# Refining a Helical Minibinder on a Cyclic Nucleotide-Binding Domain Protein

The surface covered by this binder is mostly greasy. Leucines, methionines, a phenylalanine and a tryptophan from the target's helices form a long nonpolar strip, and charged residues gather at one end, where a helix gives way to a loop. The target is a cyclic nucleotide-binding domain-containing protein from Nitrospirota. Every structure here is a computer model, and every statement about binding rests on a computed prediction, not a measurement.

Target sequence: MENKEIREISFFKDLDDSGMQALMGSIQTKEYKAGDIIFREGSISSDLYIVLSGKVGVNKMTAEGDQFPFATLKKGQGFGIMSFLDGRKHDATTVAEEDTRLLVLERSEFDRLVQAHPAIALKIFWNIAIDLAALVREMNSQHMDLMHMMFRQSK

Starting binder, 91 residues: SEERFFFQIRALFALANFFEIFEKLAEKNGFPDLARAVREERRSLAQFIRNYIRTFLALVKKAKSPEEARRIRDRFFEATGMTEEEFARRL

Backbone model:
Amino acid sequence: MENKEIREISFFKDLDDSGMQALMGSIQTKEYKAGDIIFREGSISSDLYIVLSGKVGVNKMTAEGDQFPFATLKKGQGFGIMSFLDGRKHDATTVAEEDTRLLVLERSEFDRLVQAHPAIALKIFWNIAIDLAALVREMNSQHMDLMHMMFRQSK
Amino acid sequence: SEERFFFQIRALFALANFFEIFEKLAEKNGFPDLARAVREERRSLAQFIRNYIRTFLALVKKAKSPEEARRIRDRFFEATGMTEEEFARRL
Repeated sequence: MENKEIREISFFKDLDDSGMQALMGSIQTKEYKAGDIIFREGSISSDLYIVLSGKVGVNKMTAEGDQFPFATLKKGQGFGIMSFLDGRKHDATTVAEEDTRLLVLERSEFDRLVQAHPAIALKIFWNIAIDLAALVREMNSQHMDLMHMMFRQSK
Repeated sequence: SEERFFFQIRALFALANFFEIFEKLAEKNGFPDLARAVREERRSLAQFIRNYIRTFLALVKKAKSPEEARRIRDRFFEATGMTEEEFARRL
């Protein structure tokens, strides 16, 4: 796994060389063949995943008509973030749609990084938090539209 | 959709808990400027959470049956990780 490849990931941007080395000690690469399930809806794991190459399909998250996130994830995109943050079960099944390489950050390894290299871990926390906060702000705009639709229908 | 709403409320609660831990770690490790930045994000997040709680309460109030109201409440507590007791104490 090359440092250049990792530096392009928003969660790990702006790390200096010592931060990069500490991060490299806490992550691993996993390879999946097309059709392999990465994790299943309802399972418990707290690992953070990022696509290094290939594609990941997100399936059955809201079969009752919700569109969260019926998407194909590609290079640079992360997933498993909710369970990484809150330790609770996955709400979607993820499947490799082709031969896929993933960066995996286990929550236990991240917790170890916090203890051993707090400044580096805090930088990574900040990058994750800012990306997620941007997503939440986008979702809040969509929430206002949803509220208008719901209240109109309830008349 | 309803599933989108509960996905979003899970995201907000997960992030709120994460920011609380993060702020404490930044203070403990001597990064007060970072801790202040995190507090500002937490304040903004609290407003979003209040809006989603208002929508949740409206959904329960508009439920067509006691069974639907119970289902909506069950989904909320599943999404947020709160118990009914914890939520009731905050009312």

In the starting model, the binder's first helix did much of the work. Its Phe18, Phe19, Phe22 and Leu25 lay along the nonpolar strip, around target residues Leu122, Phe125, Trp126 and Ala129. Its Arg10 formed salt bridges with target Asp86 and Asp91 at the charged end. The second helix added contacts with target Trp126, Val136, Asn140 and His143. Each trial below changed the best design so far, called the reference.

## Trial 1: glutamine 8 to threonine

With the swap of glutamine 8 to threonine on the binder, predicted affinity increased relative to the reference, and the swap was kept. Residue 8 sits on the first helix, and both side chains packed against target Met139. Nearby, binder Phe7, Ala11 and Leu15 picked up target Leu135, Leu132 and Ala129, while Phe22 lost Ala129 and Phe48 lost Val136. Perhaps the smaller, less polar threonine suits a nonpolar neighbor better, though the contacts give only a partial explanation.

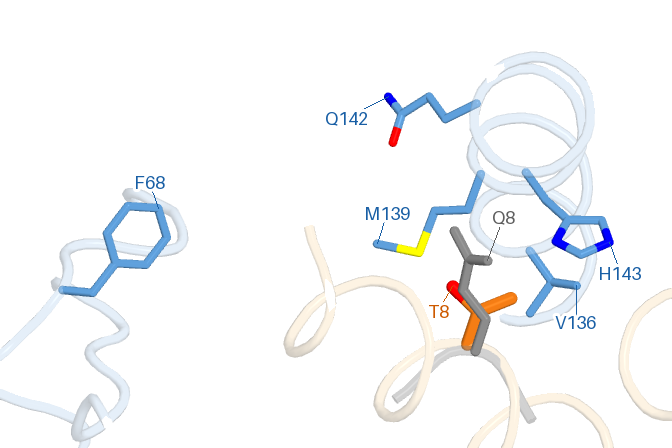
Glutamine 8 to threonine, with the old side chain gray, the new one orange and target residues including Met139 and Val136 blue. In every panel, a dashed line is a polar contact in that particular model; the discussion ignores those that don't recur across predictions.

## Trial 2: asparagine 29 to aspartate

Scored next was asparagine 29 to aspartate, and the verdict was a predicted loss. The reference stayed as it was. Near the end of the first helix, Asn29 had packed against target Pro118. Asp29 only grazed Pro118 and Leu122. A likely reason is that a negative charge gains little beside two nonpolar residues.

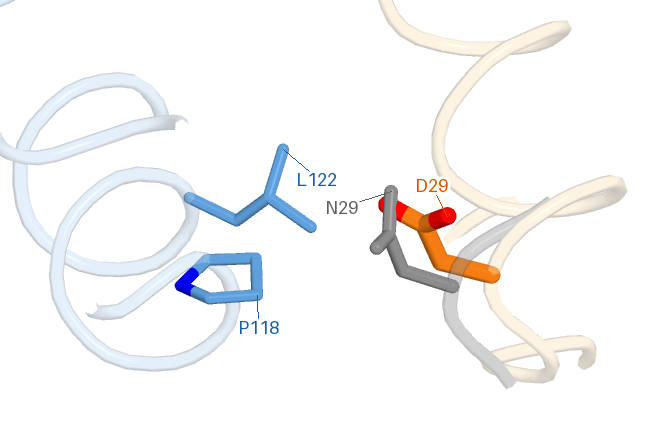
Asparagine 29 to aspartate, shown with target Pro118 and Leu122.

## Trial 3: phenylalanine 22 to tryptophan

The likely effect of phenylalanine 22 to tryptophan was that binding got much weaker, so the reference was unchanged. On the first helix, Phe22 had packed against target Leu122, Phe125 and Trp126. Trp22 kept the first two and reached Phe110 and Ala121, but lost Trp126. Binder Phe18 also gave up Ala129 and moved onto Arg107. The larger ring was probably too bulky for this spot and disturbed its neighbors.

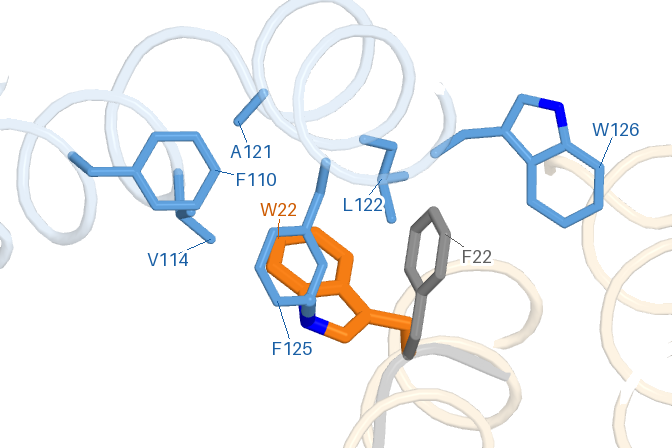
Phenylalanine 22 to tryptophan, shown with target residues including Leu122, Phe125 and Trp126.

## Trial 4: alanine 14 to threonine

A note on alanine 14 to threonine: predicted binding went up by a large margin, and the swap joined the reference. Ala14, on the first helix, had touched only target Asp86. Thr14 packed against Met82, Leu85 and Asp86, and formed a hydrogen bond with Asp86. Threonine plausibly suits this mixed spot because it offers a hydroxyl to the charged residue and a methyl to the nonpolar ones.

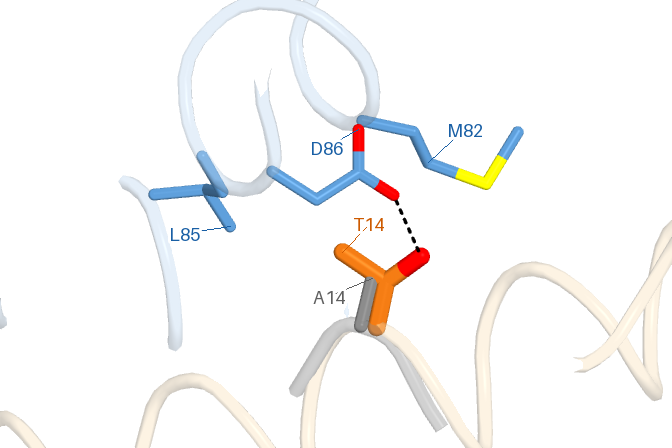
Alanine 14 to threonine, shown with target Met82, Leu85 and Asp86.

## Trial 5: threonine 8 to glutamine, phenylalanine 18 to leucine, leucine 25 to methionine

Introducing threonine 8 to glutamine, phenylalanine 18 to leucine and leucine 25 to methionine together sharply decreased the binder's predicted affinity for the target. None was kept. All three lie on the first helix. Gln8 packed against target Met139, which Thr8 had only skimmed. Leu18 held on to Leu85 but lost Phe125 and Ala129, and Met25 merely skimmed Leu122, where Leu25 had packed. The lost nonpolar contact may have mattered, but this trial cannot divide the blame among the three swaps.

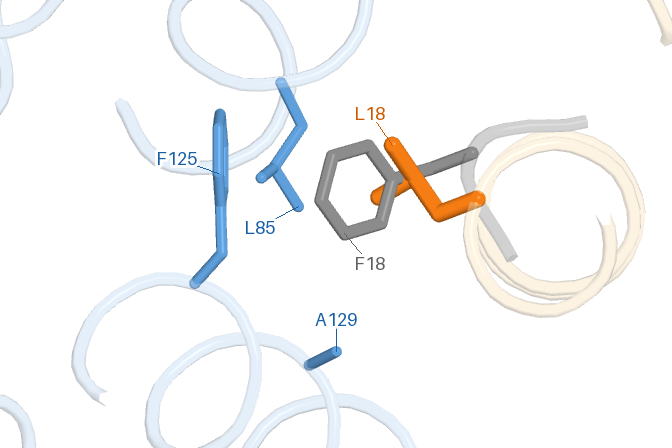
Phenylalanine 18 to leucine, shown with target Leu85, Phe125 and Ala129.

## Trial 6: asparagine 29 to glutamine, valine 38 to threonine, phenylalanine 48 to isoleucine

Asparagine 29 to glutamine, valine 38 to threonine and phenylalanine 48 to isoleucine together made predicted binding stronger, and all three were carried forward. Gln29 packed against target Leu122, which Asn29 had only brushed. On the second helix, Thr38 kept just a light touch on Trp126, where Val38 had packed, and Ile48 kept Asn140 but lost Arg137. The longer glutamine may simply reach further, but the gain belongs to the set and cannot be assigned to one swap.

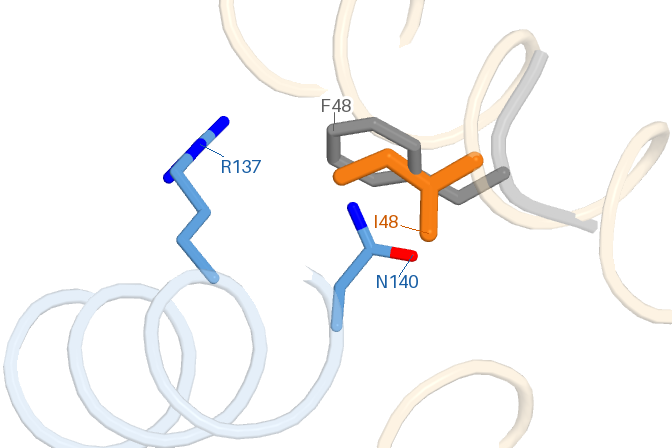
Phenylalanine 48 to isoleucine, shown with target Arg137 and Asn140.

## Trial 7: phenylalanine 19 to valine

With phenylalanine 19 to valine on the binder, predicted affinity decreased greatly relative to the reference, which stayed in place. Phe19, on the first helix, had packed against target Trp126 and Ala129. Val19 made no lasting contact with the target. The smaller side chain probably left a nonpolar patch uncovered. Further off, binder Arg4, Ala11 and Lys62 each lost a contact as well.

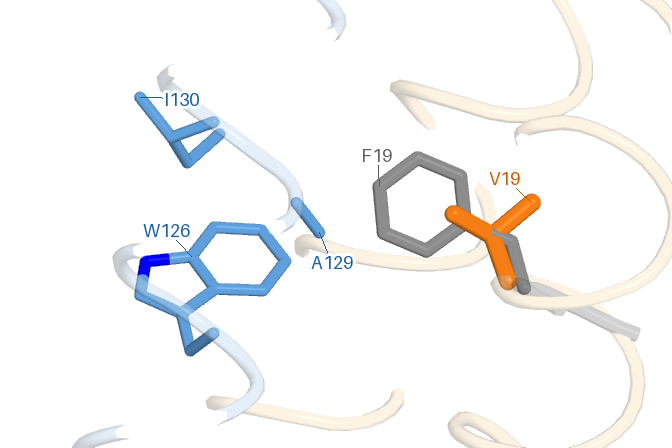
Phenylalanine 19 to valine, shown with target Trp126, Ala129 and Ile130.

## Trial 8: leucine 25 to methionine

Scored alone, leucine 25 to methionine drew a neutral verdict: predicted binding was about the same, and the reference kept its leucine. Both side chains packed against target Leu122. They are nonpolar and similar in size, which probably makes them interchangeable here. Binder Thr55 gained a hydrogen bond with target His143, with no clear benefit.

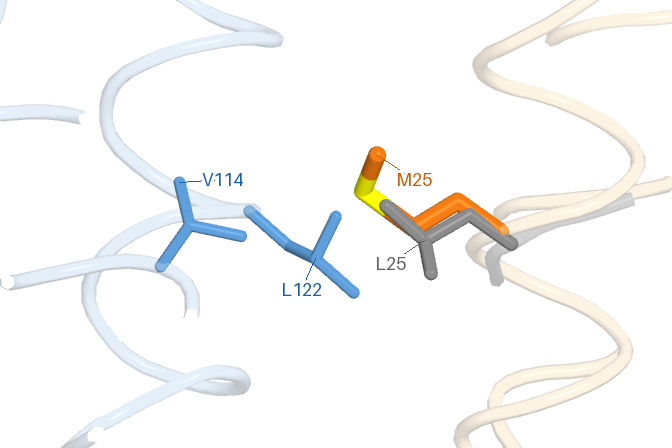
Leucine 25 to methionine, shown with target Val114 and Leu122.

## Trial 9: phenylalanine 31 to threonine

The likely effect of phenylalanine 31 to threonine was that binding got neither clearly stronger nor clearly weaker, and the swap was not adopted. Residue 31 sits in the loop after the first helix. Phe31 had packed against target Ala119 and Leu122, whereas Thr31 only skirted Leu122. The loop contact may contribute little, or new contacts from binder Thr8 and Thr55 to target Met139 and His143 may have made up for it.

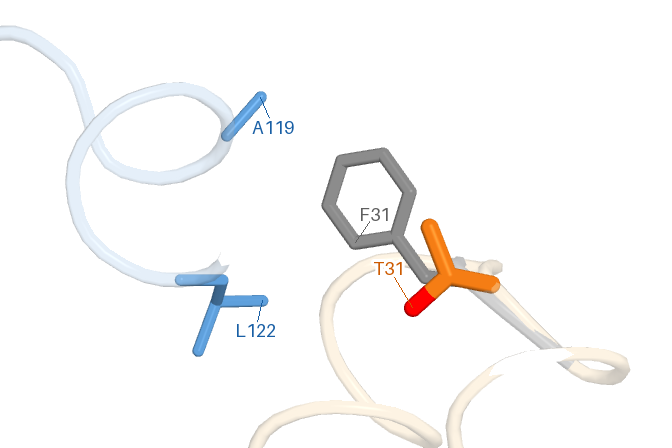
Phenylalanine 31 to threonine, shown with target Ala119 and Leu122.

## Trial 10: alanine 11 to tyrosine, phenylalanine 18 to glutamine, glutamate 41 to tryptophan

A note on alanine 11 to tyrosine, phenylalanine 18 to glutamine and glutamate 41 to tryptophan: as a set, they sent predicted binding down by a large margin, and the reference stood. Tyr11 spread over target Met82, Leu132, Leu135 and Val136, where Ala11 had met only Leu132. Gln18 hydrogen-bonded to the backbone of Leu85 but lost Phe125 and Ala129. On the second helix, Trp41 kept Trp126 and Ile130 and added Ala133, but gave up Glu41's salt bridge with Arg137. Losing that charge pair and an aromatic ring are both plausible causes, which this trial cannot separate.

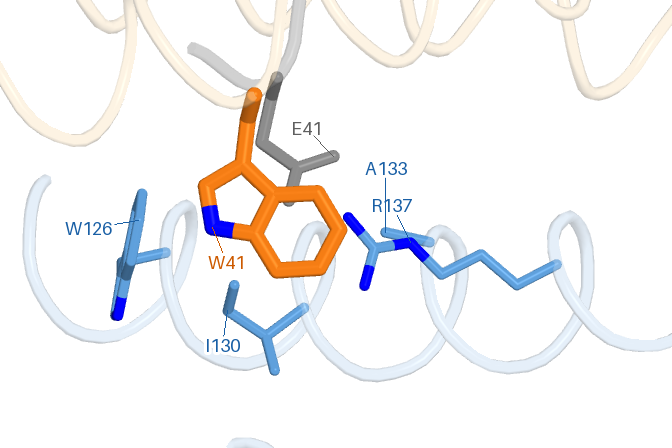
Glutamate 41 to tryptophan, shown with target Trp126, Ile130, Ala133 and Arg137.

## Trial 11: phenylalanine 7 to histidine, phenylalanine 22 to isoleucine, leucine 45 to histidine

Introducing phenylalanine 7 to histidine, phenylalanine 22 to isoleucine and leucine 45 to histidine into the binder decreased its predicted affinity for the target, and none was kept. His7 gained a hydrogen bond with target Asp91 and still packed against Phe70, but lost Met82 and Met139. Ile22 kept Phe125 and Trp126 but not Leu122. On the second helix, residue 45 made only glancing contact before and after. Reduced nonpolar contact is a fair inference for the set, with no single swap to blame.

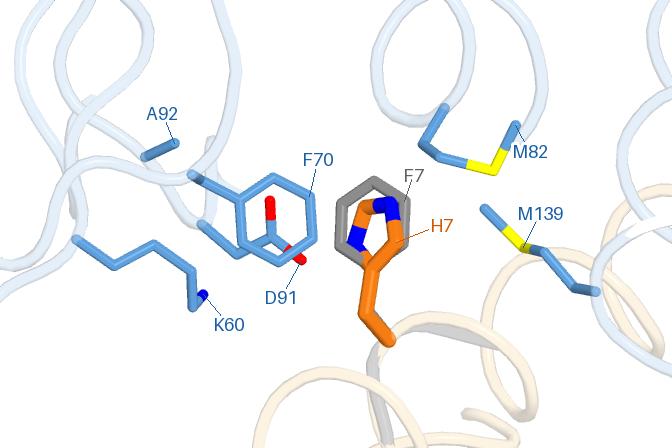
Phenylalanine 7 to histidine, shown with target residues including Phe70, Met82, Asp91 and Met139.

## Trial 12: isoleucine 21 to threonine, threonine 55 to serine, methionine 82 to leucine

Isoleucine 21 to threonine, threonine 55 to serine and methionine 82 to leucine, all on the binder, made predicted binding no different overall, and the reference was left alone. Binder residues 21 and 82 had no lasting contact with the target before or after, which fits the flat result. On the second helix, Ser55 hydrogen-bonded with target His143, which Thr55 had only grazed.

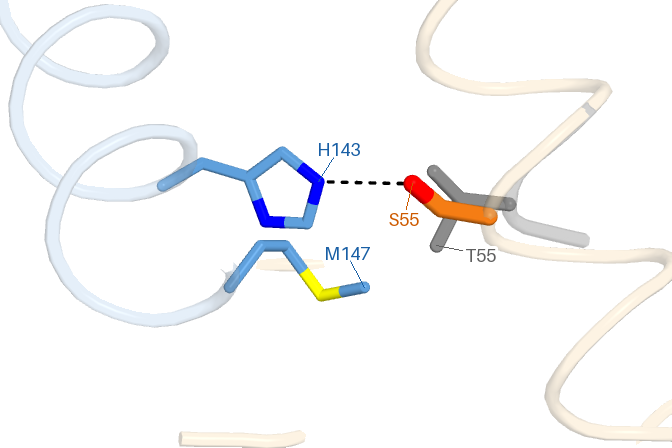
Threonine 55 to serine, shown with target His143 and Met147.

## Trial 13: phenylalanine 18 to leucine

With phenylalanine 18 to leucine as the only swap on the binder, predicted affinity decreased relative to the reference, which kept its phenylalanine. Phe18 had packed against target Leu85, Phe125 and Ala129. Leu18 skimmed Leu85 and Ala129 and lost Phe125. A smaller side chain without a ring probably fills this site less well. A new salt bridge between binder Glu3 and target Lys60 did not make up the difference.

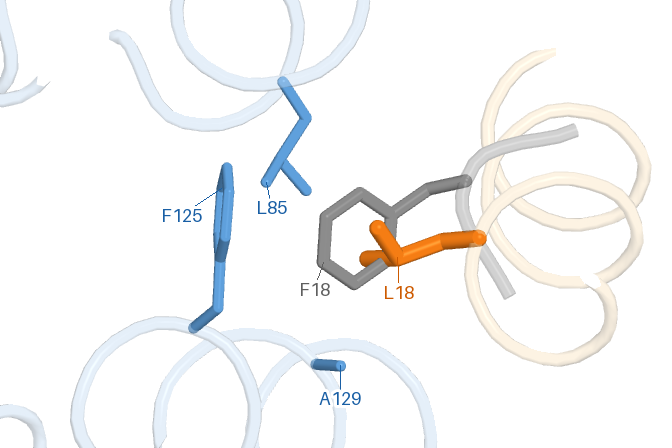
Phenylalanine 18 to leucine, shown with target Leu85, Phe125 and Ala129.

## Trial 14: phenylalanine 18 to methionine

Scored at the same position, phenylalanine 18 to methionine received a verdict of predicted loss, and the reference did not change. Met18 still packed against target Leu85, Phe125 and Ala129, so its own contacts do not explain the drop. The missing aromatic ring may matter. Binder Arg4 and Phe7 also lost their packing on target Phe70.

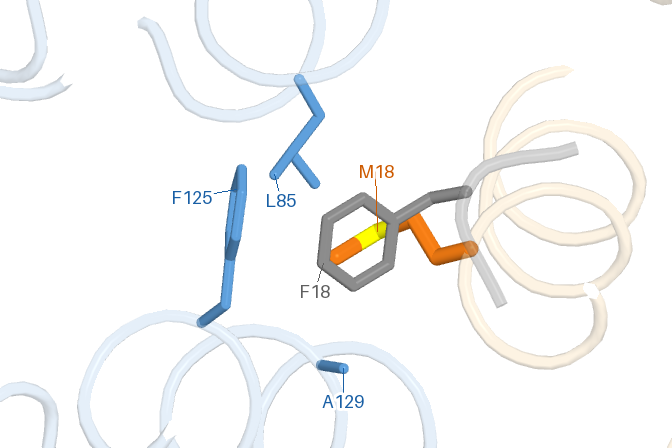
Phenylalanine 18 to methionine, shown with target Leu85, Phe125 and Ala129.

## Trial 15: arginine 4 to tyrosine

The likely effect of arginine 4 to tyrosine was that binding stayed about as strong as before, and the reference kept its arginine. At the start of the first helix, Arg4's side chain had hydrogen-bonded to the backbone of target Phe70 and packed against Phe70 and Met139. Tyr4 did all of this and also packed against Phe68. Both are large side chains able to hydrogen-bond, which may be why neither had an edge.

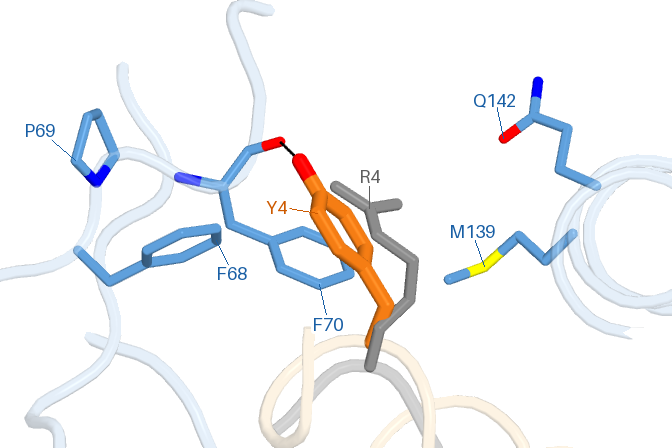
Arginine 4 to tyrosine, shown with target residues including Phe68, Phe70 and Met139.

## The final design

The best design was the reference set in trial 6. It carries threonine 8, threonine 14, glutamine 29, threonine 38 and isoleucine 48, and is predicted to bind far better than the starting binder.

Final sequence: SEERFFFTIRALFTLANFFEIFEKLAEKQGFPDLARATREERRSLAQIIRNYIRTFLALVKKAKSPEEARRIRDRFFEATGMTEEEFARRL

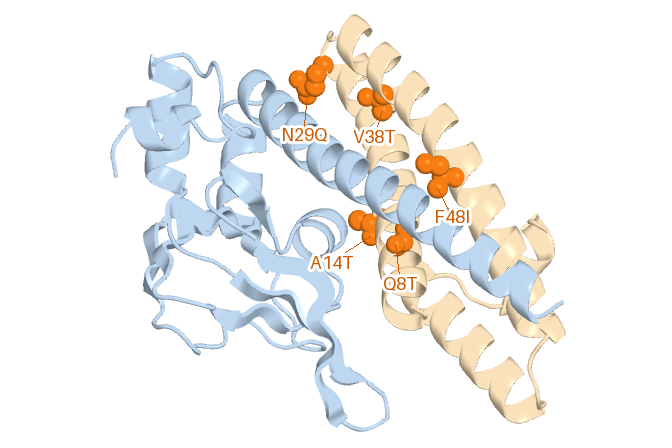
The whole final complex, with the target pale blue, the binder pale orange and the side chains that differ from the start as orange spheres.

## What this target wants from a binder

The predictions favor a first helix that lays phenylalanines along the target's nonpolar strip. Position 18 wants phenylalanine: leucine and methionine each did worse alone, and glutamine did worse within a set. Position 19 also favors phenylalanine over the smaller valine. At position 22, phenylalanine beat the bulkier tryptophan, and isoleucine fared poorly only in company.

Beside target Asp86, position 14 favors threonine, which combines a hydrogen bond with nonpolar contact. Threonine was also favored over glutamine at position 8. Position 29 is best kept free of negative charge, and glutamine is a reasonable choice there, though it was tested only alongside two other swaps.

Some positions look forgiving: 25 accepted methionine, 31 accepted threonine and 4 accepted tyrosine, all without a clear change. Glu41's salt bridge with target Arg137 seems prudent to keep, although its loss was never tested alone. Arg10, which pairs with target Asp86, and Glu78, which pairs with Lys89, were never varied, so their importance remains an assumption.

The main things to avoid are shrinking the central phenylalanines, forcing a larger ring into position 22, and assuming that more contacts mean better binding.